The target was the exosome protein from Thermosphaera aggregans.

Target sequence: MASSREDKRRVVVKSVEVTTSCHSTEDCEKVRTALLNLLPKTLHSDVKISAETLHGFYGNRILLMKTETTNGDLLLKHLAESLSETEKSILSASFKLRYDARTGRLYLRFSKQDAYMGSLRLLDSDDVVKVVVHFSNAKREEEVKTLLRQIGLIR

Starting antibody Fv, numbered sequentially along each chain: VH: QVQLVESGGGVVKPGGSLRVSCVVSGFTFSGYEMHWVRQAPGKGLEWVSSISSDGSSTNYAESVKGRFTISRDNAKNSLYLQMNSLRAEDTAVYYCAREEISLPSSNLLDPWGQGTLVTVSS VL: QAVVTQPPSVSGAPGQRVIISCTGSGSNIVLGFSVHWYQQLPGTAPKLLIYGNNNRLSGVPDRFSGSKSGTSASLAITGLQAEDEADYYCQSWDLRDRLVFGGGTKLTVL

Here is the predicted structure of the unmutated complex.
Amino acid sequence: MASSREDKRRVVVKSVEVTTSCHSTEDCEKVRTALLNLLPKTLHSDVKISAETLHGFYGNRILLMKTETTNGDLLLKHLAESLSETEKSILSASFKLRYDARTGRLYLRFSKQDAYMGSLRLLDSDDVVKVVVHFSNAKREEEVKTLLRQIGLIR
Amino acid sequence: QVQLVESGGGVVKPGGSLRVSCVVSGFTFSGYEMHWVRQAPGKGLEWVSSISSDGSSTNYAESVKGRFTISRDNAKNSLYLQMNSLRAEDTAVYYCAREEISLPSSNLLDPWGQGTLVTVSS
Amino acid sequence: QAVVTQPPSVSGAPGQRVIISCTGSGSNIVLGFSVHWYQQLPGTAPKLLIYGNNNRLSGVPDRFSGSKSGTSASLAITGLQAEDEADYYCQSWDLRDRLVFGGGTKLTVL
Repeated sequence: MASSREDKRRVVVKSVEVTTSCHSTEDCEKVRTALLNLLPKTLHSDVKISAETLHGFYGNRILLMKTETTNGDLLLKHLAESLSETEKSILSASFKLRYDARTGRLYLRFSKQDAYMGSLRLLDSDDVVKVVVHFSNAKREEEVKTLLRQIGLIR
Repeated sequence: QVQLVESGGGVVKPGGSLRVSCVVSGFTFSGYEMHWVRQAPGKGLEWVSSISSDGSSTNYAESVKGRFTISRDNAKNSLYLQMNSLRAEDTAVYYCAREEISLPSSNLLDPWGQGTLVTVSS
Repeated sequence: QAVVTQPPSVSGAPGQRVIISCTGSGSNIVLGFSVHWYQQLPGTAPKLLIYGNNNRLSGVPDRFSGSKSGTSASLAITGLQAEDEADYYCQSWDLRDRLVFGGGTKLTVL
């Protein structure tokens, strides 16, 4: 009766959170499309996008859009199939700057405009689609890198 | 009339604990990410911690990780910083600050509170 | 370690122009991200002055201007006035959304 298998201790993708904002000058349906395009189409019918209207001190109203999925392995595979080799190299080289080992979270940013148009491009800018990947059993950074290499997201 | 009012500062010995608080008014607190920033006497600003609007995500400077805990109570319009295992280098004025979200930019702080002084001394 | 560098002090006479620099180094901390500027008058909390590299907050005089090129940013103050005497901080962030302040620049009006 074997109960302690090596795969129970492997790094897994616990969840992935995708967030963006729609400013008062933007078409919020296009922004919603940009957010959805971060997810593989197989997840689109099941995803719930929460939206919260906020009123800033200096400006117009902002609509914050957020979704979270426990099918994060499928999301990461979608990213790996969509990103260019150049972008995967950038992610590999900057991994230490994007990964918080204490919380097991990886921070990624994508162009809103490119996502709306159906392509995924890493962009470290103010106004983006943000992706936070939460790993469980992530005891060492190298274990997370090994998983991401197996998925094909980094080199 | 947006107001951020810190309190709970005081003198504490090294290794001790202290909780500082920030009570807000004049805006919908639950809609904003909040930050703690500190300033040692005669020194510059050092970012300490942040917490998402619903409290589900927190972030910390390396210098305080594992010793400080940020939290919020949206029903009480209150932000907290629990500081444990205090060291002399934690002596500073602690400011709470709101992350402004309506401008087409990210990670900007406006407004700030007046600060509360924490002194770690034997 | 500080990855955003400011000169510790600058000075100018009334009516002159001063420039306060803000330079990222050794990491990607300011790469692609905006720089914000804060003014801290003696004995007071900091206040936001310039956001998104070059946008003045409402009520900030137009003699304050900001710019950014690459990993370097500048705050320019023209027509210098006595009330401009303050500490000035630039701020950006890293890829994990941790905020990074420059060391601050003390502006003295002569």

All structures and outcomes here were computed, with predicted complexes judged at their interface, and none was measured.

## Design 1: VL 95 and 97

The first design changed VL leucine 95 to glutamate and VL aspartate 97 to tryptophan, both in CDR-L3. In the starting antibody, the initial reference, VL Leu95 lay against the target's Leu97, Arg98 and Asp124, and its backbone hydrogen-bonded to Arg109. VL Asp97 formed salt bridges with the target's Arg109 and Lys130.

The predicted effect on binding was strongly negative. The antibody could no longer be placed reliably on the target. Glutamate may have brought an unwelcome charge near the target's Asp124, and tryptophan could not pair with basic residues as aspartate had, but either mutation could have been responsible.

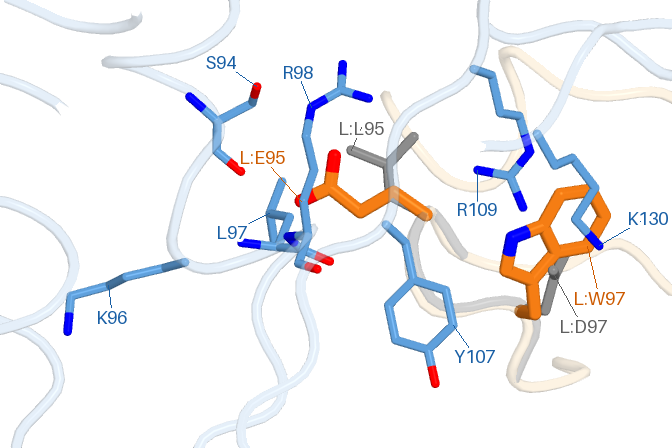
VL leucine 95 to glutamate and aspartate 97 to tryptophan, overlaid on the earlier pose near the target's Leu97, Arg109 and Lys130, with old side chains gray, new ones orange and target residues blue. The close-ups each come from a single predicted structure, whose polar contacts are dashed; the description keeps to bonds found in a majority of the models.

## Design 2: VH 59, VL 32 and 95

This design changed VH asparagine 59 to glutamine, VL glycine 32 to leucine and VL leucine 95 to isoleucine. VH Asn59 only grazed the target's Asp100, and VL Gly32 its loop from Asp124 to Asp126. VL Leu95 still sat against the target's Leu97, Arg98 and Asp124.

The prediction called for much weaker binding, and no dependable pose emerged. Isoleucine is as hydrophobic as leucine but branches closer to the backbone, which may have spoiled the fit. Replacing the glycine could equally have strained CDR-L1.

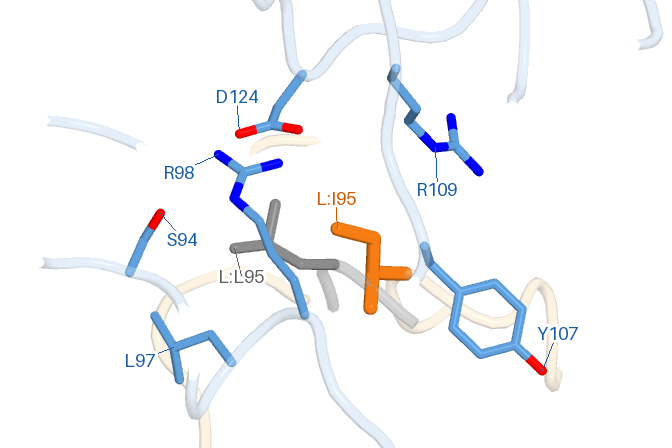
VL leucine 95 to isoleucine, beside the target's Leu97, Arg98, Arg109 and Asp124.

## Design 3: VH 103

VH leucine 103, a CDR-H3 residue that rested on the target's Tyr58, was changed to aspartate.

When this mutation was modeled, the complex was stabilized, and the design became the reference. VH Asp103 lay against the target's His23, a plausible partner for a small polar side chain. VH Ser102 and Leu108 gained packing on the target's Phe57, and VH Ser53 a hydrogen bond to its Glu52. Meanwhile VH Ser106 loosened from the target's Asp126, and VH Asp110 lost its hydrogen bond to Tyr58. The benefit may have come from the loop resettling around the target's Phe57.

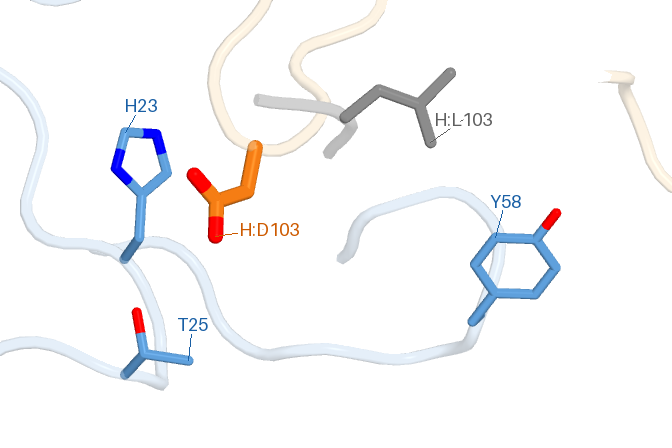
VH leucine 103 to aspartate, with the target's His23, Thr25 and Tyr58.

## Design 4: VH 31 and 101, VL 32

Here VH glycine 31 went to valine, VH isoleucine 101 to methionine and VL glycine 32 to histidine. VH Ile101 packed against the target's Leu54 and Ile62. The glycines made only glancing contact, VH Gly31 with the target's Leu54 and VL Gly32 with its Asp124 loop.

Together, these mutations left the predicted interaction about where it was, and the reference stood. VH Val31 and Met101 both met the target's Leu54, but the contact with Ile62 was gone, so gains and losses may have canceled. VL His32 merely brushed the target's Asp124, showing that this position could accept a side chain.

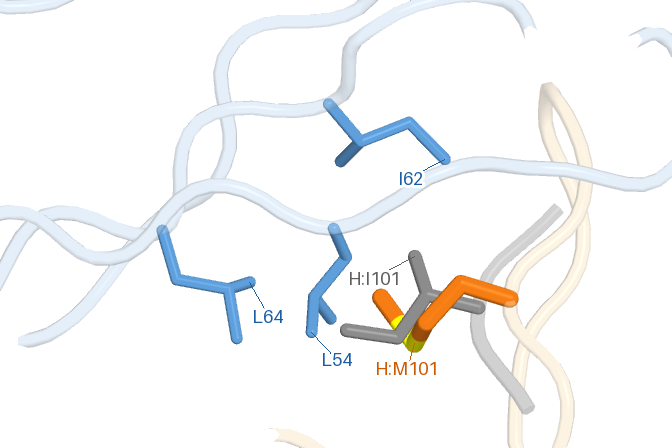
VH isoleucine 101 to methionine, near the target's Leu54, Ile62 and Leu64.

## Design 5: VH 101 and 106, VL 94

This design changed VH isoleucine 101 to phenylalanine, VH serine 106 to glycine and VL aspartate 94 to proline. VH Ile101 lay on the target's Leu54 and Ile62, while VH Ser106 skimmed its Asp126 and VL Asp94 its Arg109.

There was reason to expect far weaker binding, and the modeling found no trustworthy pose. Proline restricts a backbone and glycine loosens it, so either could have reshaped a loop. Nothing singled out the phenylalanine.

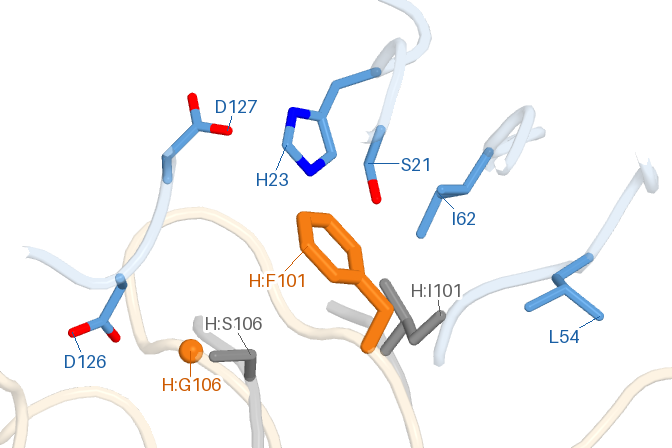
VH isoleucine 101 to phenylalanine and serine 106 to glycine, overlaid on the earlier pose near the target's Leu54, Ile62 and Asp126.

## Design 6: VH 106, VL 94 and 97

VH serine 106 was changed to methionine, VL aspartate 94 to asparagine and VL aspartate 97 to serine. The first two touched the target lightly, at Asp126 and Arg109 respectively, and VL Asp97 was salt-bridged to its Arg109 and Lys130.

The variant was predicted to bind much less strongly than the reference, with its position on the target unresolved. CDR-L3 had lost negative charge facing a basic patch, a likely cause, although the methionine could also have contributed.

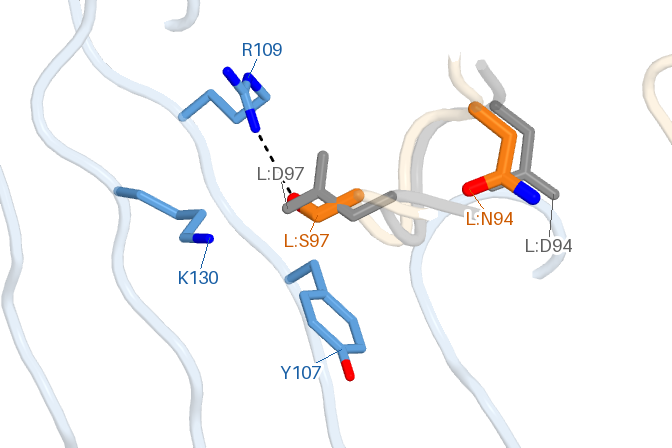
VL aspartate 97 to serine and aspartate 94 to asparagine, with the target's Tyr107, Arg109 and Lys130.

## Design 7: VH 104, VL 96

This design changed VH proline 104 to glycine and VL arginine 96 to isoleucine. VH Pro104 made slight contact with the target's His23, Asp126 and Asp127. VL Arg96 stretched along the target from Leu97 to Asp100, touched Tyr107 and hydrogen-bonded to the backbone of Tyr99.

The computed effect on binding was positive, making this the new reference. VL Ile96 gave up the hydrogen bond and the target's Leu97 but kept the remaining packing. A compact hydrophobic side chain may have suited the target's tyrosines while removing a positive charge near its Arg98. VH Gly104 kept the same light contacts and may have relaxed CDR-H3, so the credit could not be divided.

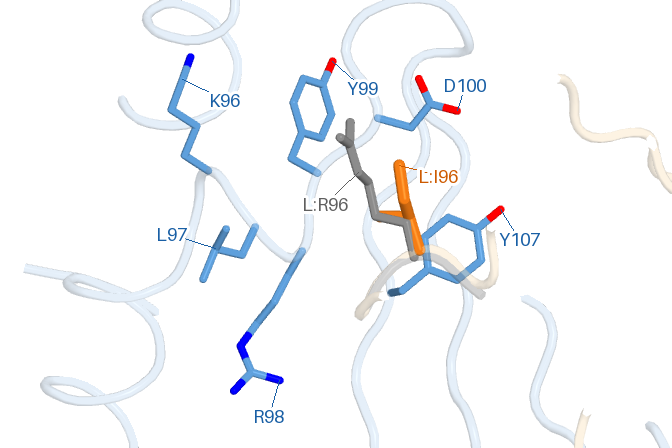
VL arginine 96 to isoleucine, beside the target's Arg98, Tyr99, Asp100 and Tyr107.

## Design 8: VH 101

VH isoleucine 101, which now packed against the target's Ile62, was changed to tyrosine.

The predicted verdict was no real change in binding, so the reference was kept. VH Tyr101 leaned on the target's Leu54 instead, and VH Tyr32 lost its hydrogen bond to the backbone of the target's His55. The ring fitted, but apparently just traded one hydrophobic contact for another.

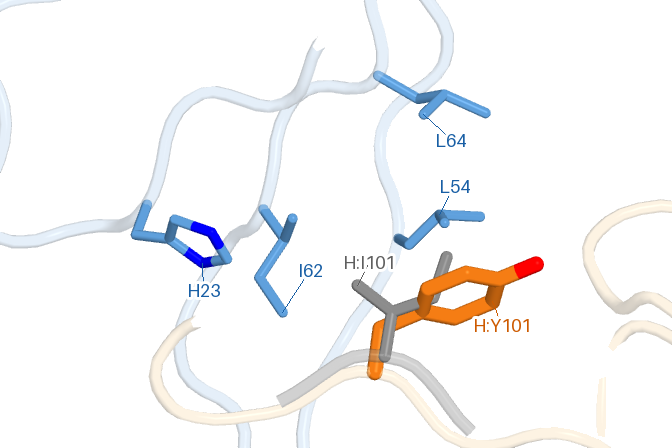
VH isoleucine 101 to tyrosine, among the target's His23, Leu54, Ile62 and Leu64.

## Design 9: VH 106, VL 33

Next, VH serine 106 went to threonine and VL phenylalanine 33 to tryptophan. In this reference, VH Ser106 hydrogen-bonded to the backbone of the target's Asp126, and VL Phe33 lay against its Arg109, Asp124 and Ser125.

When the pair was modeled, the complex was destabilized. VH Thr106 packed on the target's Asp126 without the hydrogen bond, and VL Trp33 found no new partners. Farther away, VH Tyr60 gained contact with the target's Arg102, but salt bridges from VH Glu62 to Arg102 and from VH Lys65 to Asp100 disappeared. The added bulk may have shifted the antibody enough to break them.

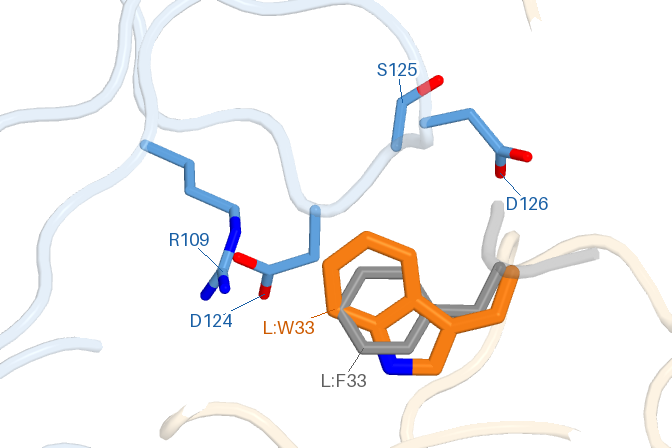
VL phenylalanine 33 to tryptophan, against the target's Arg109, Asp124, Ser125 and Asp126.

## Design 10: VH 30, VL 96 and 97

This design changed VH serine 30 to proline, VL isoleucine 96 to aspartate and VL aspartate 97 to proline. VH Ser30 grazed the target's Glu52, VL Ile96 covered its Arg98, Tyr99, Asp100 and Tyr107, and VL Asp97 paired with its Arg109 and Lys130.

These mutations greatly weakened the predicted interaction, leaving no credible pose. Placing a carboxylate beside the target's Asp100 while removing one from the basic patch probably mismatched the charges at both sites. The prolines may also have distorted their loops.

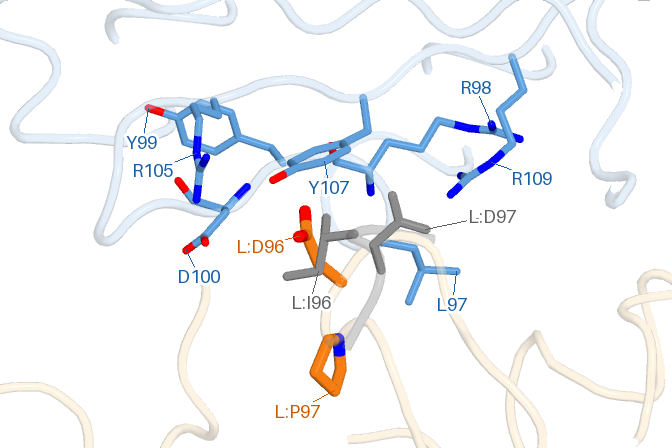
VL isoleucine 96 to aspartate and aspartate 97 to proline, overlaid on the earlier pose near the target's Asp100, Tyr107 and Arg109.

## Design 11: VH 32 and 102

VH tyrosine 32 was changed to valine and VH serine 102 to arginine. The tyrosine hydrogen-bonded to the backbone of the target's His55, and the serine rested on its Phe57.

Binding was expected to be neither appreciably stronger nor weaker, and the reference remained. VH Val32 made no lasting contact, and VH Arg102 only brushed the target's His23, Tyr58, Asn60 and Ile62. The target's Phe57 lost VH Leu108, VH Asp110 and VL Leu48 as neighbors and gained VH Val2. The contacts did not explain why these losses cost so little.

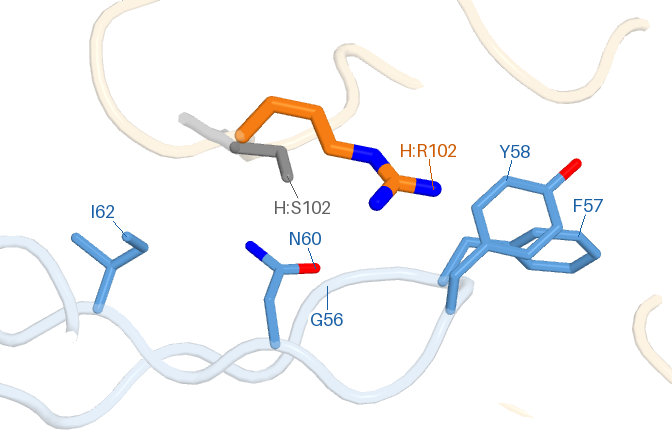
VH serine 102 to arginine, near the target's Phe57, Tyr58, Asn60 and Ile62.

## Design 12: VH 105, VL 51 and 95

This design changed VH serine 105 to glutamate, VL tyrosine 51 to glutamate and VL leucine 95 to serine. VH Ser105 lay at the edge of the target's Asp126, and the framework residue VL Tyr51 packed on its Phe57. VL Leu95 held its contacts with the target's Leu97, Arg98, Arg109 and Asp124.

The variant was computed to bind far less strongly than the reference and could not be positioned with confidence. Each mutation had a plausible cost: repulsion from the target's Asp126, a charge against its Phe57, or lost packing on its Leu97.

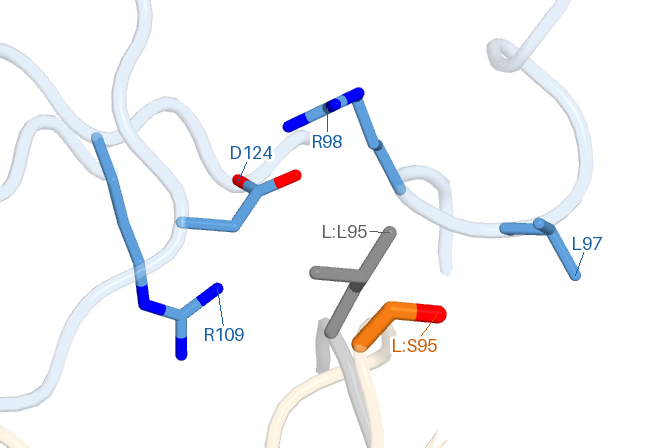
VL leucine 95 to serine, overlaid on the earlier pose beside the target's Leu97, Arg98, Arg109 and Asp124.

## Design 13: VH 101 and 106, VL 31

Here VH isoleucine 101 went to tyrosine, VH serine 106 to isoleucine and VL leucine 31 to glycine. VH Ile101 touched the target's Ile62, VH Ser106 hydrogen-bonded to the backbone of its Asp126, and VL Leu31 had no consistent target contact.

The modeled effect on binding was positive, and this design became the reference. VH Tyr101 now spanned the target's Leu54 and Ile62 and formed a backbone-to-backbone hydrogen bond with Phe57. VH Ile106 packed on the target's Asp126. VL Gly31 stayed clear of the target, but nearby VL Asn28 gained packing and a hydrogen bond with its Asp124, perhaps because CDR-L1 had become more flexible. VL Asp97 also reached the target's Tyr107. Since the tyrosine alone had been neutral in design 8, the gain seemed to need one or both of the other mutations.

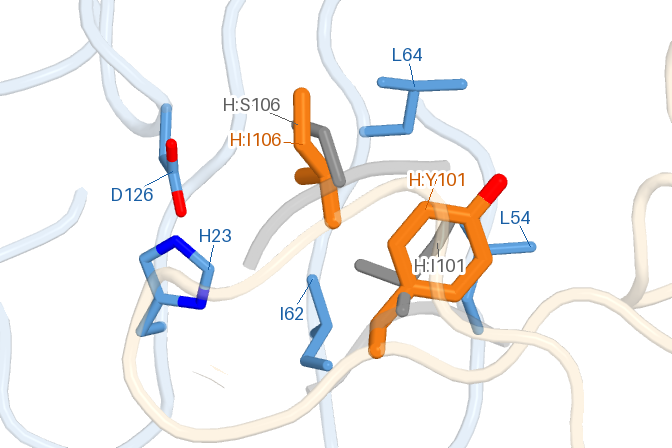
VH isoleucine 101 to tyrosine and serine 106 to isoleucine, with the target's Leu54, Ile62 and Asp126.

## Design 14: VH 31, VL 32

VH glycine 31 was changed to lysine and VL glycine 32 to aspartate. The former lightly touched the target from Glu52 to Leu54, and the latter its Asp124 and Ser125.

The prediction showed essentially no effect on binding, and the reference stayed. VH Lys31 lay along the target's Leu54, while VL Asp32 remained peripheral. VH Ser57 and Asp103 gained hydrogen bonds to the target's Arg105 and Asn60 respectively, and VH Tyr101 reached its Leu64. However, VH Ser53, VH Tyr101 and VL Asn28 lost their hydrogen bonds, suggesting a roughly even exchange.

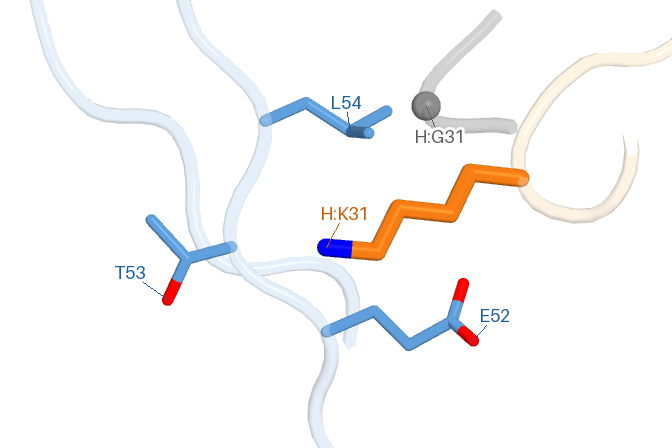
VH glycine 31 to lysine, beside the target's Glu52, Thr53 and Leu54.

## Design 15: VH 53 and 101

This design changed VH serine 53 to lysine and VH tyrosine 101 to leucine. VH Ser53 hydrogen-bonded to the target's Glu52, and VH Tyr101 covered its Leu54 and Ile62 while bonding to the Phe57 backbone.

When these mutations were modeled, the complex was less stable than the reference. VH Lys53 made a salt bridge with the target's Glu52, and VH Leu101 kept the hydrophobic packing but lost the backbone bond. VH Ser102 left the target's Phe57, and hydrogen bonds from VL Asn28 to Asp124 and from VL Leu95 to Arg109 vanished. The salt bridge and new packing, by VL Phe33 on the target's Asp126 and VL Tyr51 on its Tyr58, apparently could not offset these losses.

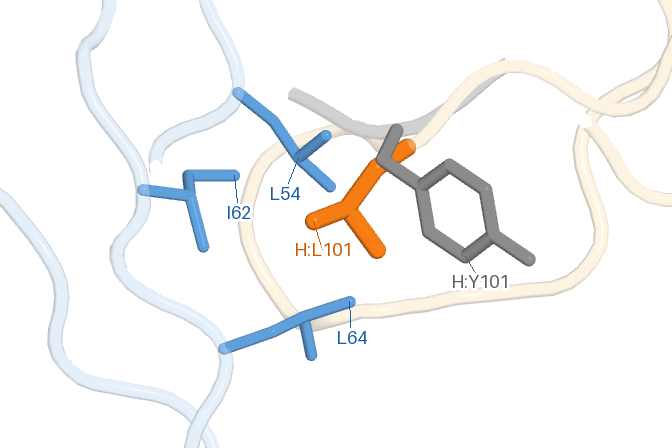
VH tyrosine 101 to leucine, with the earlier antibody overlaid on the new pose near the target's Leu54, Ile62 and Leu64.

## What the predictions favored

Design 13 was the best overall, with a confidently modeled interface and much stronger predicted binding than the starting antibody. It carried VH Tyr101, Asp103, Gly104 and Ile106, along with VL Gly31 and Ile96.

Its sequence was: VH: QVQLVESGGGVVKPGGSLRVSCVVSGFTFSGYEMHWVRQAPGKGLEWVSSISSDGSSTNYAESVKGRFTISRDNAKNSLYLQMNSLRAEDTAVYYCAREEYSDGSINLLDPWGQGTLVTVSS VL: QAVVTQPPSVSGAPGQRVIISCTGSGSNIVGGFSVHWYQQLPGTAPKLLIYGNNNRLSGVPDRFSGSKSGTSASLAITGLQAEDEADYYCQSWDLIDRLVFGGGTKLTVL

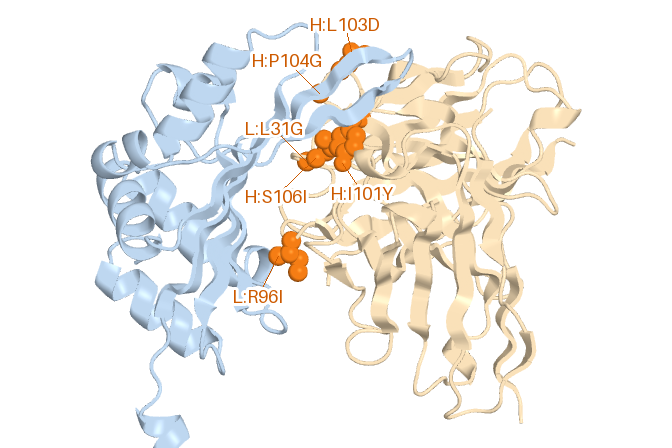
The whole final complex, with the target pale blue, the antibody pale orange and side chains that differ from the start as orange spheres.

In CDR-L3, the predictions favored leucine at VL 95 against the target's Leu97 and Arg98, hydrophobic isoleucine at VL 96 against its Tyr99 and Tyr107, and aspartate at VL 97 facing its Arg109 and Lys130. Every design that replaced VL Leu95, Asp97 or the neighboring Asp94 lost its pose, although each carried other mutations too.

Around the target's Phe57, they favored close packing by VH Glu100, Ser102, Leu108 and Asp110 and by VL Tyr51 and Leu57. Aspartate was preferred to leucine at VH 103, the only gain traced to a single mutation. The target's Leu54 and Ile62 suited a hydrophobic or aromatic side chain at VH 101, with tyrosine favored in combination with VH Ile106 and VL Gly31.

The target's loop from Asp124 to Asp126 was held by hydrogen bonds from VL Asn28 and Ser34 and by packing from VL Phe33, VL Trp93 and VH Ile106, while its Asp100 paired with VH Lys65 and VL Arg98. VH 31 and VL 32 accepted several side chains without evident gain. The predictions argued against removing the acidic residues of CDR-L3, putting proline into that loop, or placing new carboxylates against the target's acidic or hydrophobic residues.